The target is 5-formyltetrahydrofolate cyclo-ligase from Thalassospira.

Target sequence: MSLDLPSAPVAKDANSQAEWRHAVRRALLGWRSALDVATHQHLSHQVQAHFSEFLENRSGATVGFYWPIQNEIDLRPVIARHLEAGGKAALPVVPGRDQSMVFHDWTPQTKMVPGFARIPEPQGTEAVAVHVLLAPLVGFDGAGDRLGYGGGFFDRTLAALKRRPLVVGIGFEATRLGNIMPHQYDVPVDVLITDRGIQTVSDQALPVEDKTDQSSPPCHLST

Starting minibinder sequence: MSEKLRIRIKADYLSLDQIQEIVDIAEKQGKEVPVILKIFFVKEVENGEERYFVELETTEGKIRFEITKEEYEAFLRAAGVL

The predicted pose of the binder on its target:
Amino acid sequence: MSLDLPSAPVAKDANSQAEWRHAVRRALLGWRSALDVATHQHLSHQVQAHFSEFLENRSGATVGFYWPIQNEIDLRPVIARHLEAGGKAALPVVPGRDQSMVFHDWTPQTKMVPGFARIPEPQGTEAVAVHVLLAPLVGFDGAGDRLGYGGGFFDRTLAALKRRPLVVGIGFEATRLGNIMPHQYDVPVDVLITDRGIQTVSDQALPVEDKTDQSSPPCHLST
Amino acid sequence: MSEKLRIRIKADYLSLDQIQEIVDIAEKQGKEVPVILKIFFVKEVENGEERYFVELETTEGKIRFEITKEEYEAFLRAAGVL
Repeated sequence: MSLDLPSAPVAKDANSQAEWRHAVRRALLGWRSALDVATHQHLSHQVQAHFSEFLENRSGATVGFYWPIQNEIDLRPVIARHLEAGGKAALPVVPGRDQSMVFHDWTPQTKMVPGFARIPEPQGTEAVAVHVLLAPLVGFDGAGDRLGYGGGFFDRTLAALKRRPLVVGIGFEATRLGNIMPHQYDVPVDVLITDRGIQTVSDQALPVEDKTDQSSPPCHLST
Repeated sequence: MSEKLRIRIKADYLSLDQIQEIVDIAEKQGKEVPVILKIFFVKEVENGEERYFVELETTEGKIRFEITKEEYEAFLRAAGVL
């Protein structure tokens, strides 16, 4: 299945760029929605394997991830293994419109309730800082620029954090673009993980893991 | 003899704010909304009368509620269908 994407706009104003990104987002989401079950499973398993590899030397990290919606890649099997290896995981809670996400501890046994937009969110767990933050990608480019759903939640959340986590984009290789035309204030990912593999975009790394020093302070989210 | 035409469009392109707006409309009509799995916009024409709905597939079953023509068209534009 090939993608037929609109041509990049003549850069007259921000409205033309926004309309282009909207059309590209729609085309990429249409492509993702049209994947047959077997292909989606195959590609998802490849991404899961690469993300598992990425986490092998990060067993002490708190991973902020996402509950999959709209045919996103489900990473919960990898997160469960990360927890078994002694790591931690967190899911976002959205307090309301135009507010930053706050990450709360999660395990497979955590009670889940319908949250904002009726996406499952953890109930009764503590807010935590995350070391690794996963960003589900609708589209991306080789510079780590990302195209999300367009609500601005991710960028607002990053701007509110006291300590920037390692930002990992999760997506399908087929949605790699030549140029996203990001906004001036958009935050690129540090690492891209697709069905093709792991691509490091920047050298921002988690604190060095030492088996004798597992007490390094976590990054805390502002509320 | 009545004729009934039904158009049902799956919404794959909504932002989280747009999905929450749908939830808000449902709740104003007294519907409790569980975890949403799929969203559909529905137009029905029966004997020349047009009616517009949202249908939600949820973890606890299907929910259907009526919306205005203006809301239907706004959601379709937001989803990039119009």

All structures and outcomes described here are model predictions, not experimental results.

The first design applies L16I+D17Y+Q20I to the first helix of the starting binder, our initial running best. Leu16 packs on the target's Phe116, Ala117, Ile119 and Phe153. Asp17 forms a salt bridge and a backbone hydrogen bond with the target's Arg97, while Gln20 touches Phe116 and hydrogen-bonds to the Ala117 backbone. Predicted affinity falls far below the running best, so the changes are dropped. The model cannot place this binder reliably, perhaps because both a charge pair and a side-chain hydrogen bond are gone.

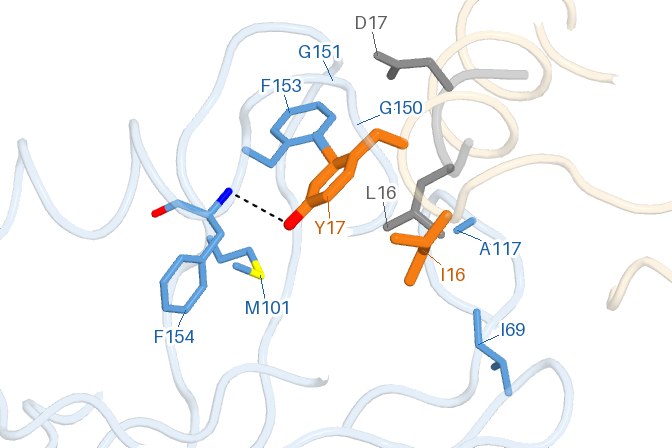
D17Y and L16I near the target's Ala117 and Phe153, with old side chains gray, new ones orange and target residues blue. These views use one predicted model apiece and draw its polar contacts as dashes; the text counts only contacts that most of the models share.

V35E+I36N alters a binder loop where Val35 rests on the target's Pro114 and Pro120, and Ile36 packs on Arg118 and hydrogen-bonds to it, backbone to backbone. The computed outcome is strongly negative for binding. Glu35 still reaches both prolines, but Asn36 only grazes the target, and the binder's Leu37 now meets Arg118. Polar side chains probably suit this largely nonpolar contact poorly.

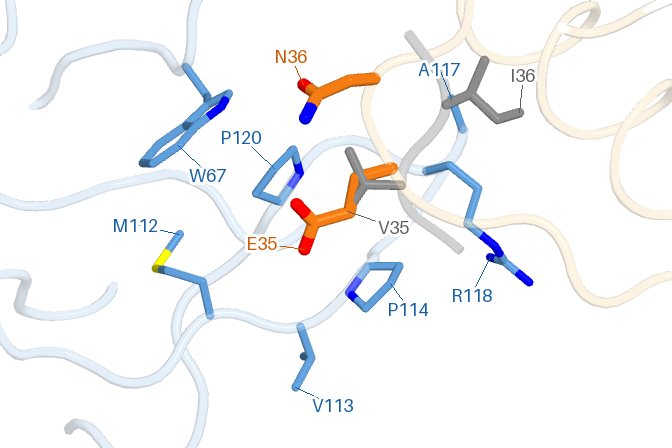
V35E and I36N beside the target's Pro114, Arg118 and Pro120.

In D12P+L16P+E21D, the outgoing Asp12 hydrogen-bonds to the target's Ser33, Leu16 fills the patch around Phe116, and Glu21 brushes Arg97. This binder is expected to bind more avidly and becomes the running best. Pro12 just reaches the target's Gln70, Pro16 packs only on Phe116, and Asp21 takes over the Arg97 salt bridge from Asp17. Proline is well suited to the start of a helix, so rigidity at 16 may offset the lost packing, though no change is tested alone.

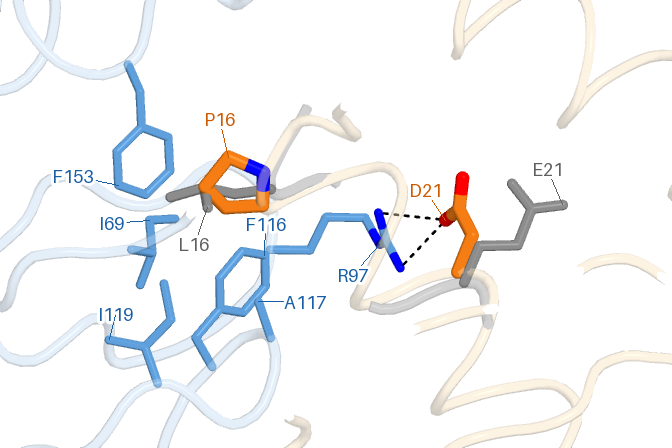
L16P and E21D with the target's Arg97, Phe116 and Phe153.

Next comes L14V+D24V. The binder's Leu14 hydrogen-bonds through its backbone to the target's Gln70, and Asp24 pairs with Arg97. The modelled association is heavily disfavored relative to the running best. No dependable pose emerges. Valine cannot replace the charge at 24, and its branching may distort the loop at 14.

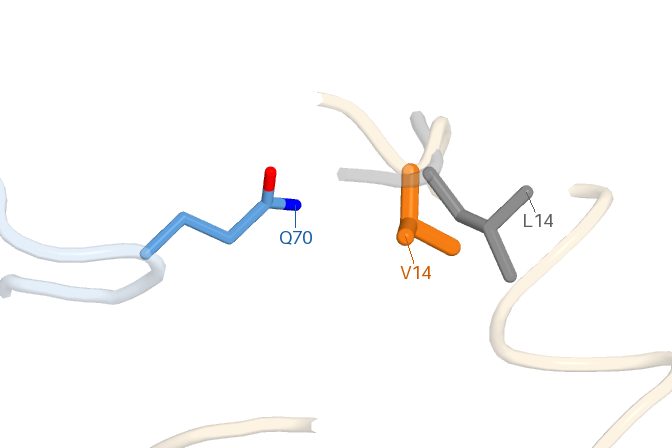
L14V next to the target's Gln70.

L14M+P16G+D24T revisits those two positions and also replaces Pro16, which leans on the target's Phe116. The predictions suggest that this set is very unfavorable to binding. Met14 keeps the Gln70 bond, but Gly16 hardly meets the target and Thr24 has no lasting contact. The binder's Asp17 regains its Arg97 salt bridge, which evidently does not make up for a more flexible helix start and a missing acid at 24.

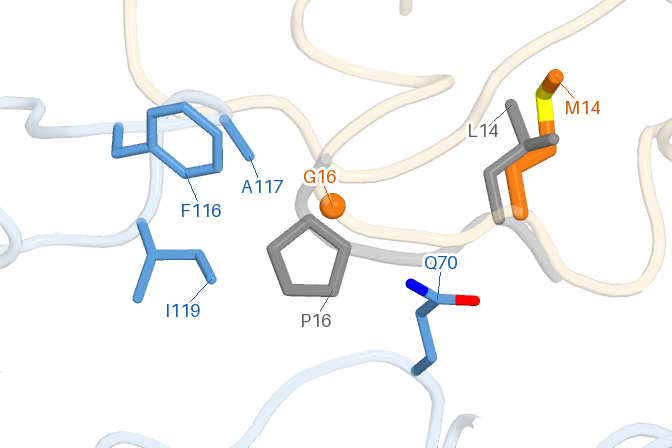
P16G and L14M near the target's Gln70 and Phe116.

V23E+V33W+V35D replaces three binder valines. Val23 and Val33 pack on the target's Arg118, Val33 also bonding to it through the backbone, and Val35 covers Pro114 and Pro120. When these changes enter the running best, predicted binding is greatly weakened. The pose becomes uncertain, plausibly because two charges and a bulky ring disrupt a snug nonpolar surface.

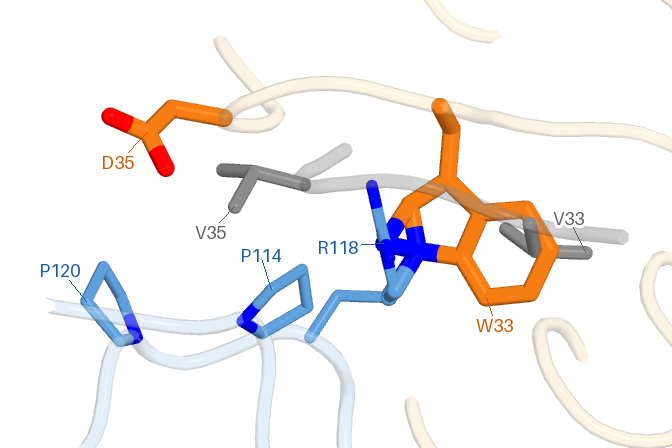
V35D and V33W by the target's Pro114, Arg118 and Pro120.

With D17K+Q20N, the binder gives up Asp17, whose backbone bonds to the target's Arg97, and Gln20, which packs on Arg97 and Phe116 and bonds to the Ala117 backbone. Computed affinity is much diminished versus the running best. Asn20 keeps the Ala117 bond but no longer packs on Arg97, and Lys17 merely skims Phe116. A positive charge near Arg97 is probably unwelcome.

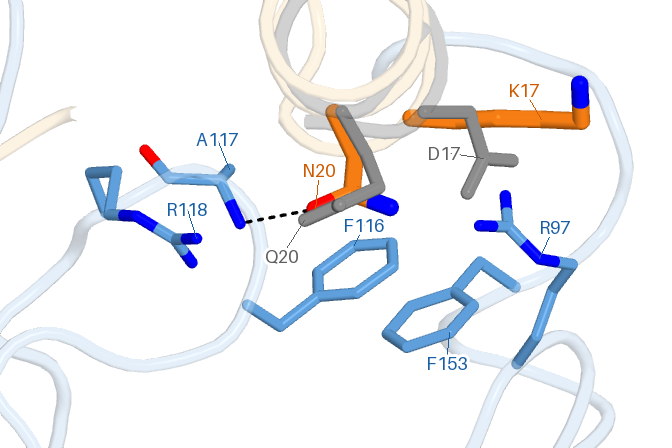
Q20N and D17K with the target's Arg97, Phe116 and Ala117.

Q20I+I36L again replaces Gln20, together with Ile36, which lies against the target's Arg118. Compared with the running best, the computed result is sharply negative for binding. The model finds no convincing placement. The change at 36 is chemically mild, so suspicion falls on Ile20, whose side chain cannot hydrogen-bond to the target's Ala117.

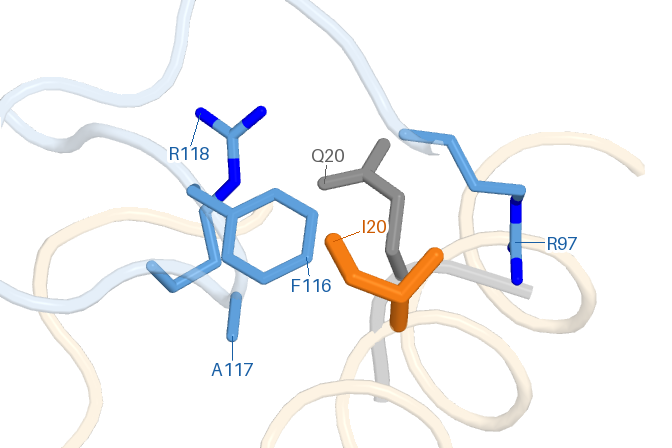
Q20I among the target's Arg97, Phe116, Ala117 and Arg118.

Q20Y+E27D puts a ring in place of Gln20 and shortens Glu27, the binder's salt-bridge partner for the target's Arg118. This binder is predicted to bind far less avidly than the running best. Again the pose is unresolved. Tyrosine may not fit where glutamine does, and aspartate may fall short of the arginine.

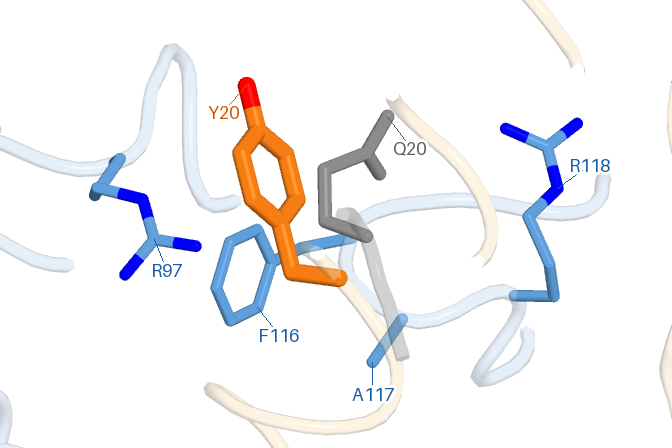
Q20Y facing the target's Arg97, Phe116, Ala117 and Arg118.

P12Q+I36Q changes two binder loop residues: Pro12, in faint contact with the target's Gln70, and Ile36, packed on Arg118. The predicted association is strongly disfavored relative to the running best. Yet Gln12 hydrogen-bonds to the target's Ser33, and Gln36 bonds to the backbones of Ala117 and Arg118. These contacts do not explain the result, though burying polar groups can cost more than their hydrogen bonds return.

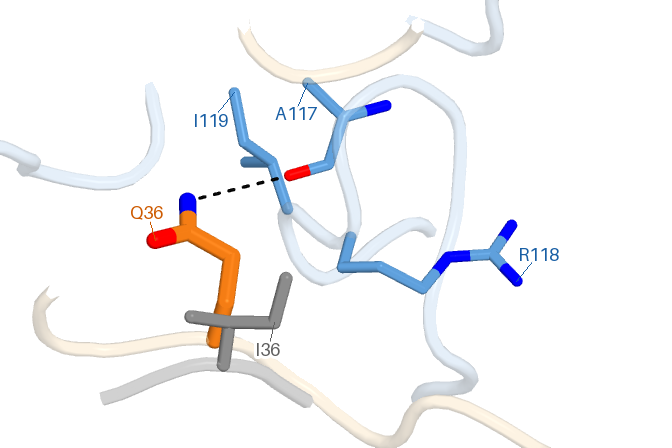
I36Q alongside the target's Ala117, Arg118 and Ile119.

In Y13G+K31Y, the binder's Tyr13 starts out packed on the target's Leu29, while Lys31 has no persistent contact. In the model, the pair appears favorable to binding, and both changes are carried forward. Gly13 lightly touches the target's Arg26, Leu29 and Gln70, Tyr31 makes no stable contact, and the binder's Ser15 now packs on Tyr149. Removing the ring at 13 may let the loop settle against the target.

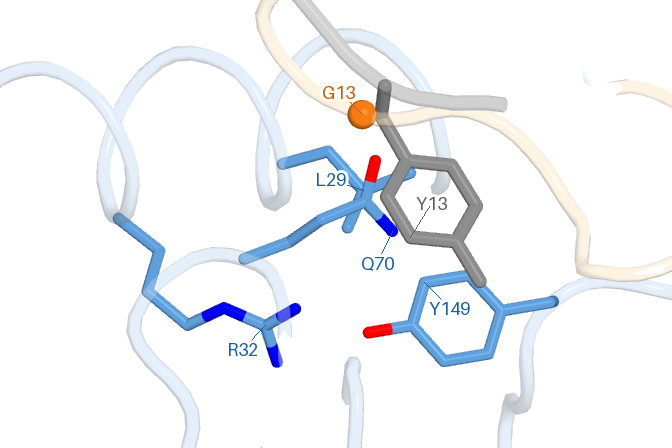
Y13G near the target's Leu29, Gln70 and Tyr149.

G13Q+P16L+D21E replaces that glycine, along with Pro16, now on the target's Phe116 and Tyr149, and Asp21, paired with Arg97. Introducing these changes weakens modelled binding severely. Gln13 bonds to the target's His22 and Leu16 recovers its broad packing, but Glu21 loses the salt bridge. The binder's Ser15 also leaves Tyr149, and Gln20 leaves Arg97. The larger side chains seem to shift the binder away from a better fit.

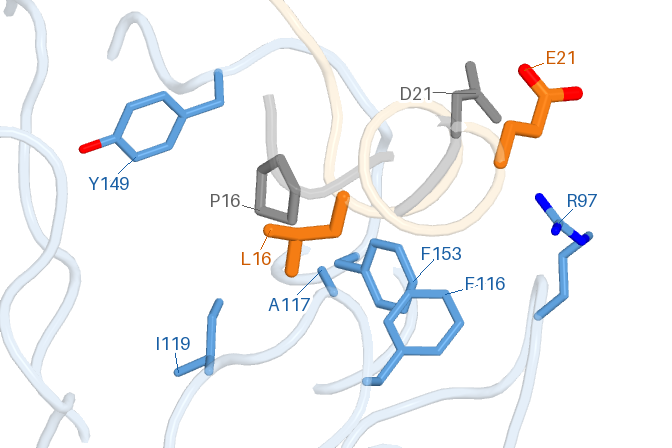
P16L and D21E with the target's Arg97, Phe116 and Tyr149.

P34T+V35L concerns the binder's Pro34, which grazes the target's Pro114 and Arg118, and Val35, seated on Pro114 and Pro120. Predicted affinity drops steeply from the running best. Both new residues keep the same partners, so the contacts offer no explanation. The loop may depend on the stiffness of proline or the compactness of valine.

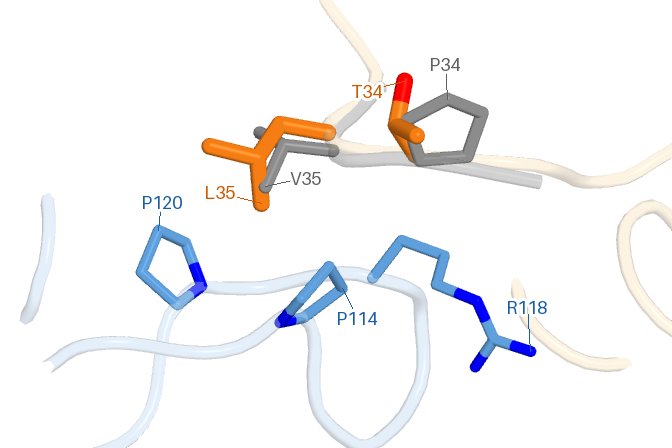
V35L and P34T opposite the target's Pro114, Arg118 and Pro120.

G13Y+D21E restores two starting residues, replacing the lightly touching Gly13 and the Asp21 that pairs with the target's Arg97. The computed outcome is negative for binding, and the running best stands. Tyr13 packs on the target's Leu29, Gln70 and Tyr149, while the binder's Ser15 and Pro16 lose Tyr149. Glu21 again fails to form the salt bridge, and Asp17 loses its bond to Arg97. The ring may be displacing its neighbors, but either change could be responsible.

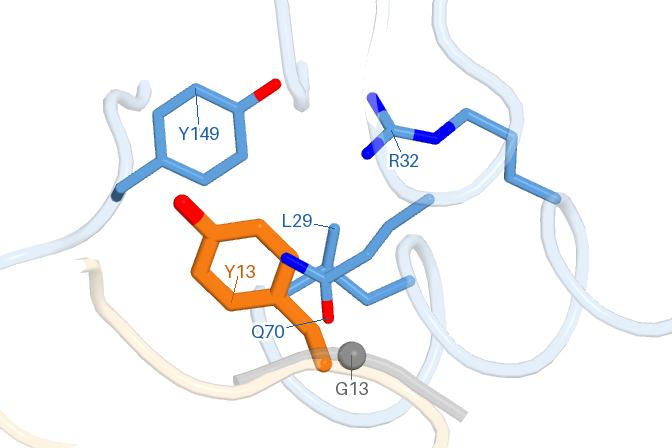
G13Y beside the target's Leu29, Gln70 and Tyr149.

D21Y+A79K+G80E also replaces Asp21, plus Ala79 and Gly80, which lie near the binder's C-terminus and brush the target's Arg26. This binder is expected to bind much less avidly than the running best. None of the new residues holds a contact with the target. Losing the Arg97 salt bridge is a likely contributor.

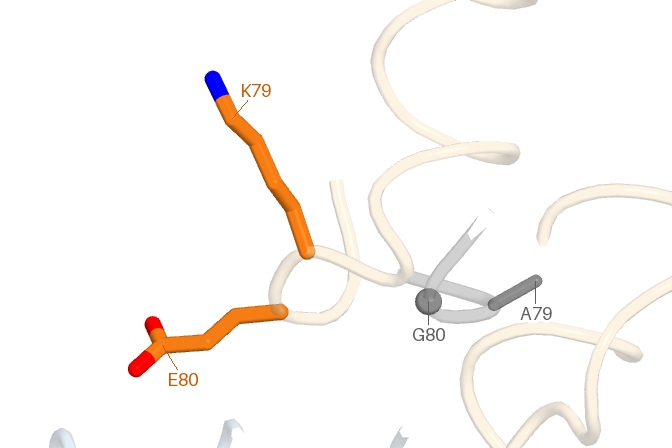
G80E and A79K, with the old binder laid onto the new pose and no target residue close enough to draw.

Q18K+I19R changes neighbors in the binder's first helix. Gln18 has no regular contact, and Ile19 packs on the target's Ala117. The modelled association is favored over the running best, and both changes are kept. Lys18 remains uninvolved, while Arg19 packs on the target's Ile69 and Ala117 and hydrogen-bonds to Gln70 and the Ala117 backbone. Arginine's long stem and polar tip probably let it link the two target loops, although Lys18 may also contribute.

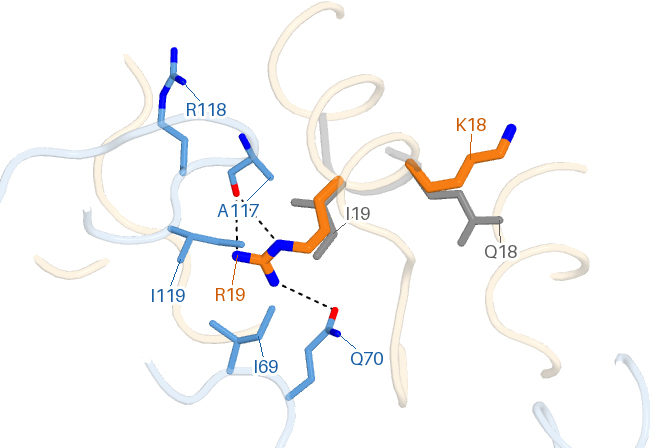
I19R and Q18K with the target's Ile69, Gln70 and Ala117.

This design, carrying D12P+Y13G+L16P+Q18K+I19R+E21D+K31Y, is the best overall. It has a confidently modelled interface and is predicted to bind far better than the start.

Final sequence: MSEKLRIRIKAPGLSPDKRQDIVDIAEKQGYEVPVILKIFFVKEVENGEERYFVELETTEGKIRFEITKEEYEAFLRAAGVL

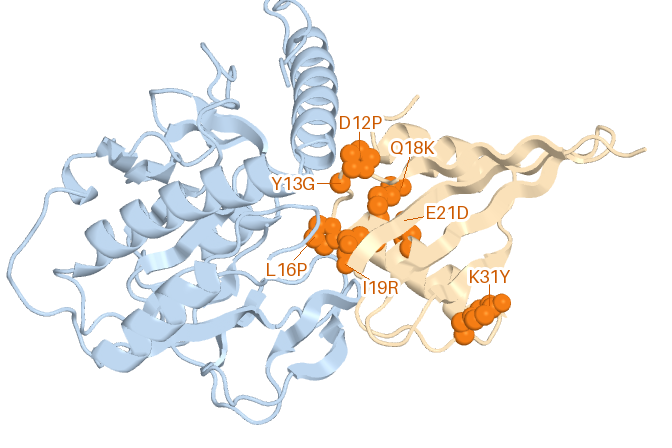
The whole final complex, with the target pale blue, the binder pale orange and side chains that differ from the start as orange spheres.

The predictions favor a binder that grips the target's stretch from Pro114 to Pro120 and offers acids to two arginines. On the binder, that means Asp21 and Asp24 for the target's Arg97, and Glu27 for Arg118. Gln20 and Arg19 supply long hydrogen-bond donors for the target's Ala117 backbone, with Arg19 also reaching Gln70. The binder's Val23, Val33 and Ile36 provide nonpolar packing on Arg118, and Val35 does so on the two prolines. The binder's Pro12, Gly13 and Pro16 accompany a loop and helix start that fit against the target's Leu29, Gln70, Tyr149 and Phe116.

The predictions disfavor designs that replace Gln20, remove the acids at 21 or 24, put lysine at 17 or a larger residue at 13, or alter the binder's loop from 33 to 36. Since every change comes in a group, these are trends rather than verdicts on single residues, and added contacts alone do not ensure better predicted binding.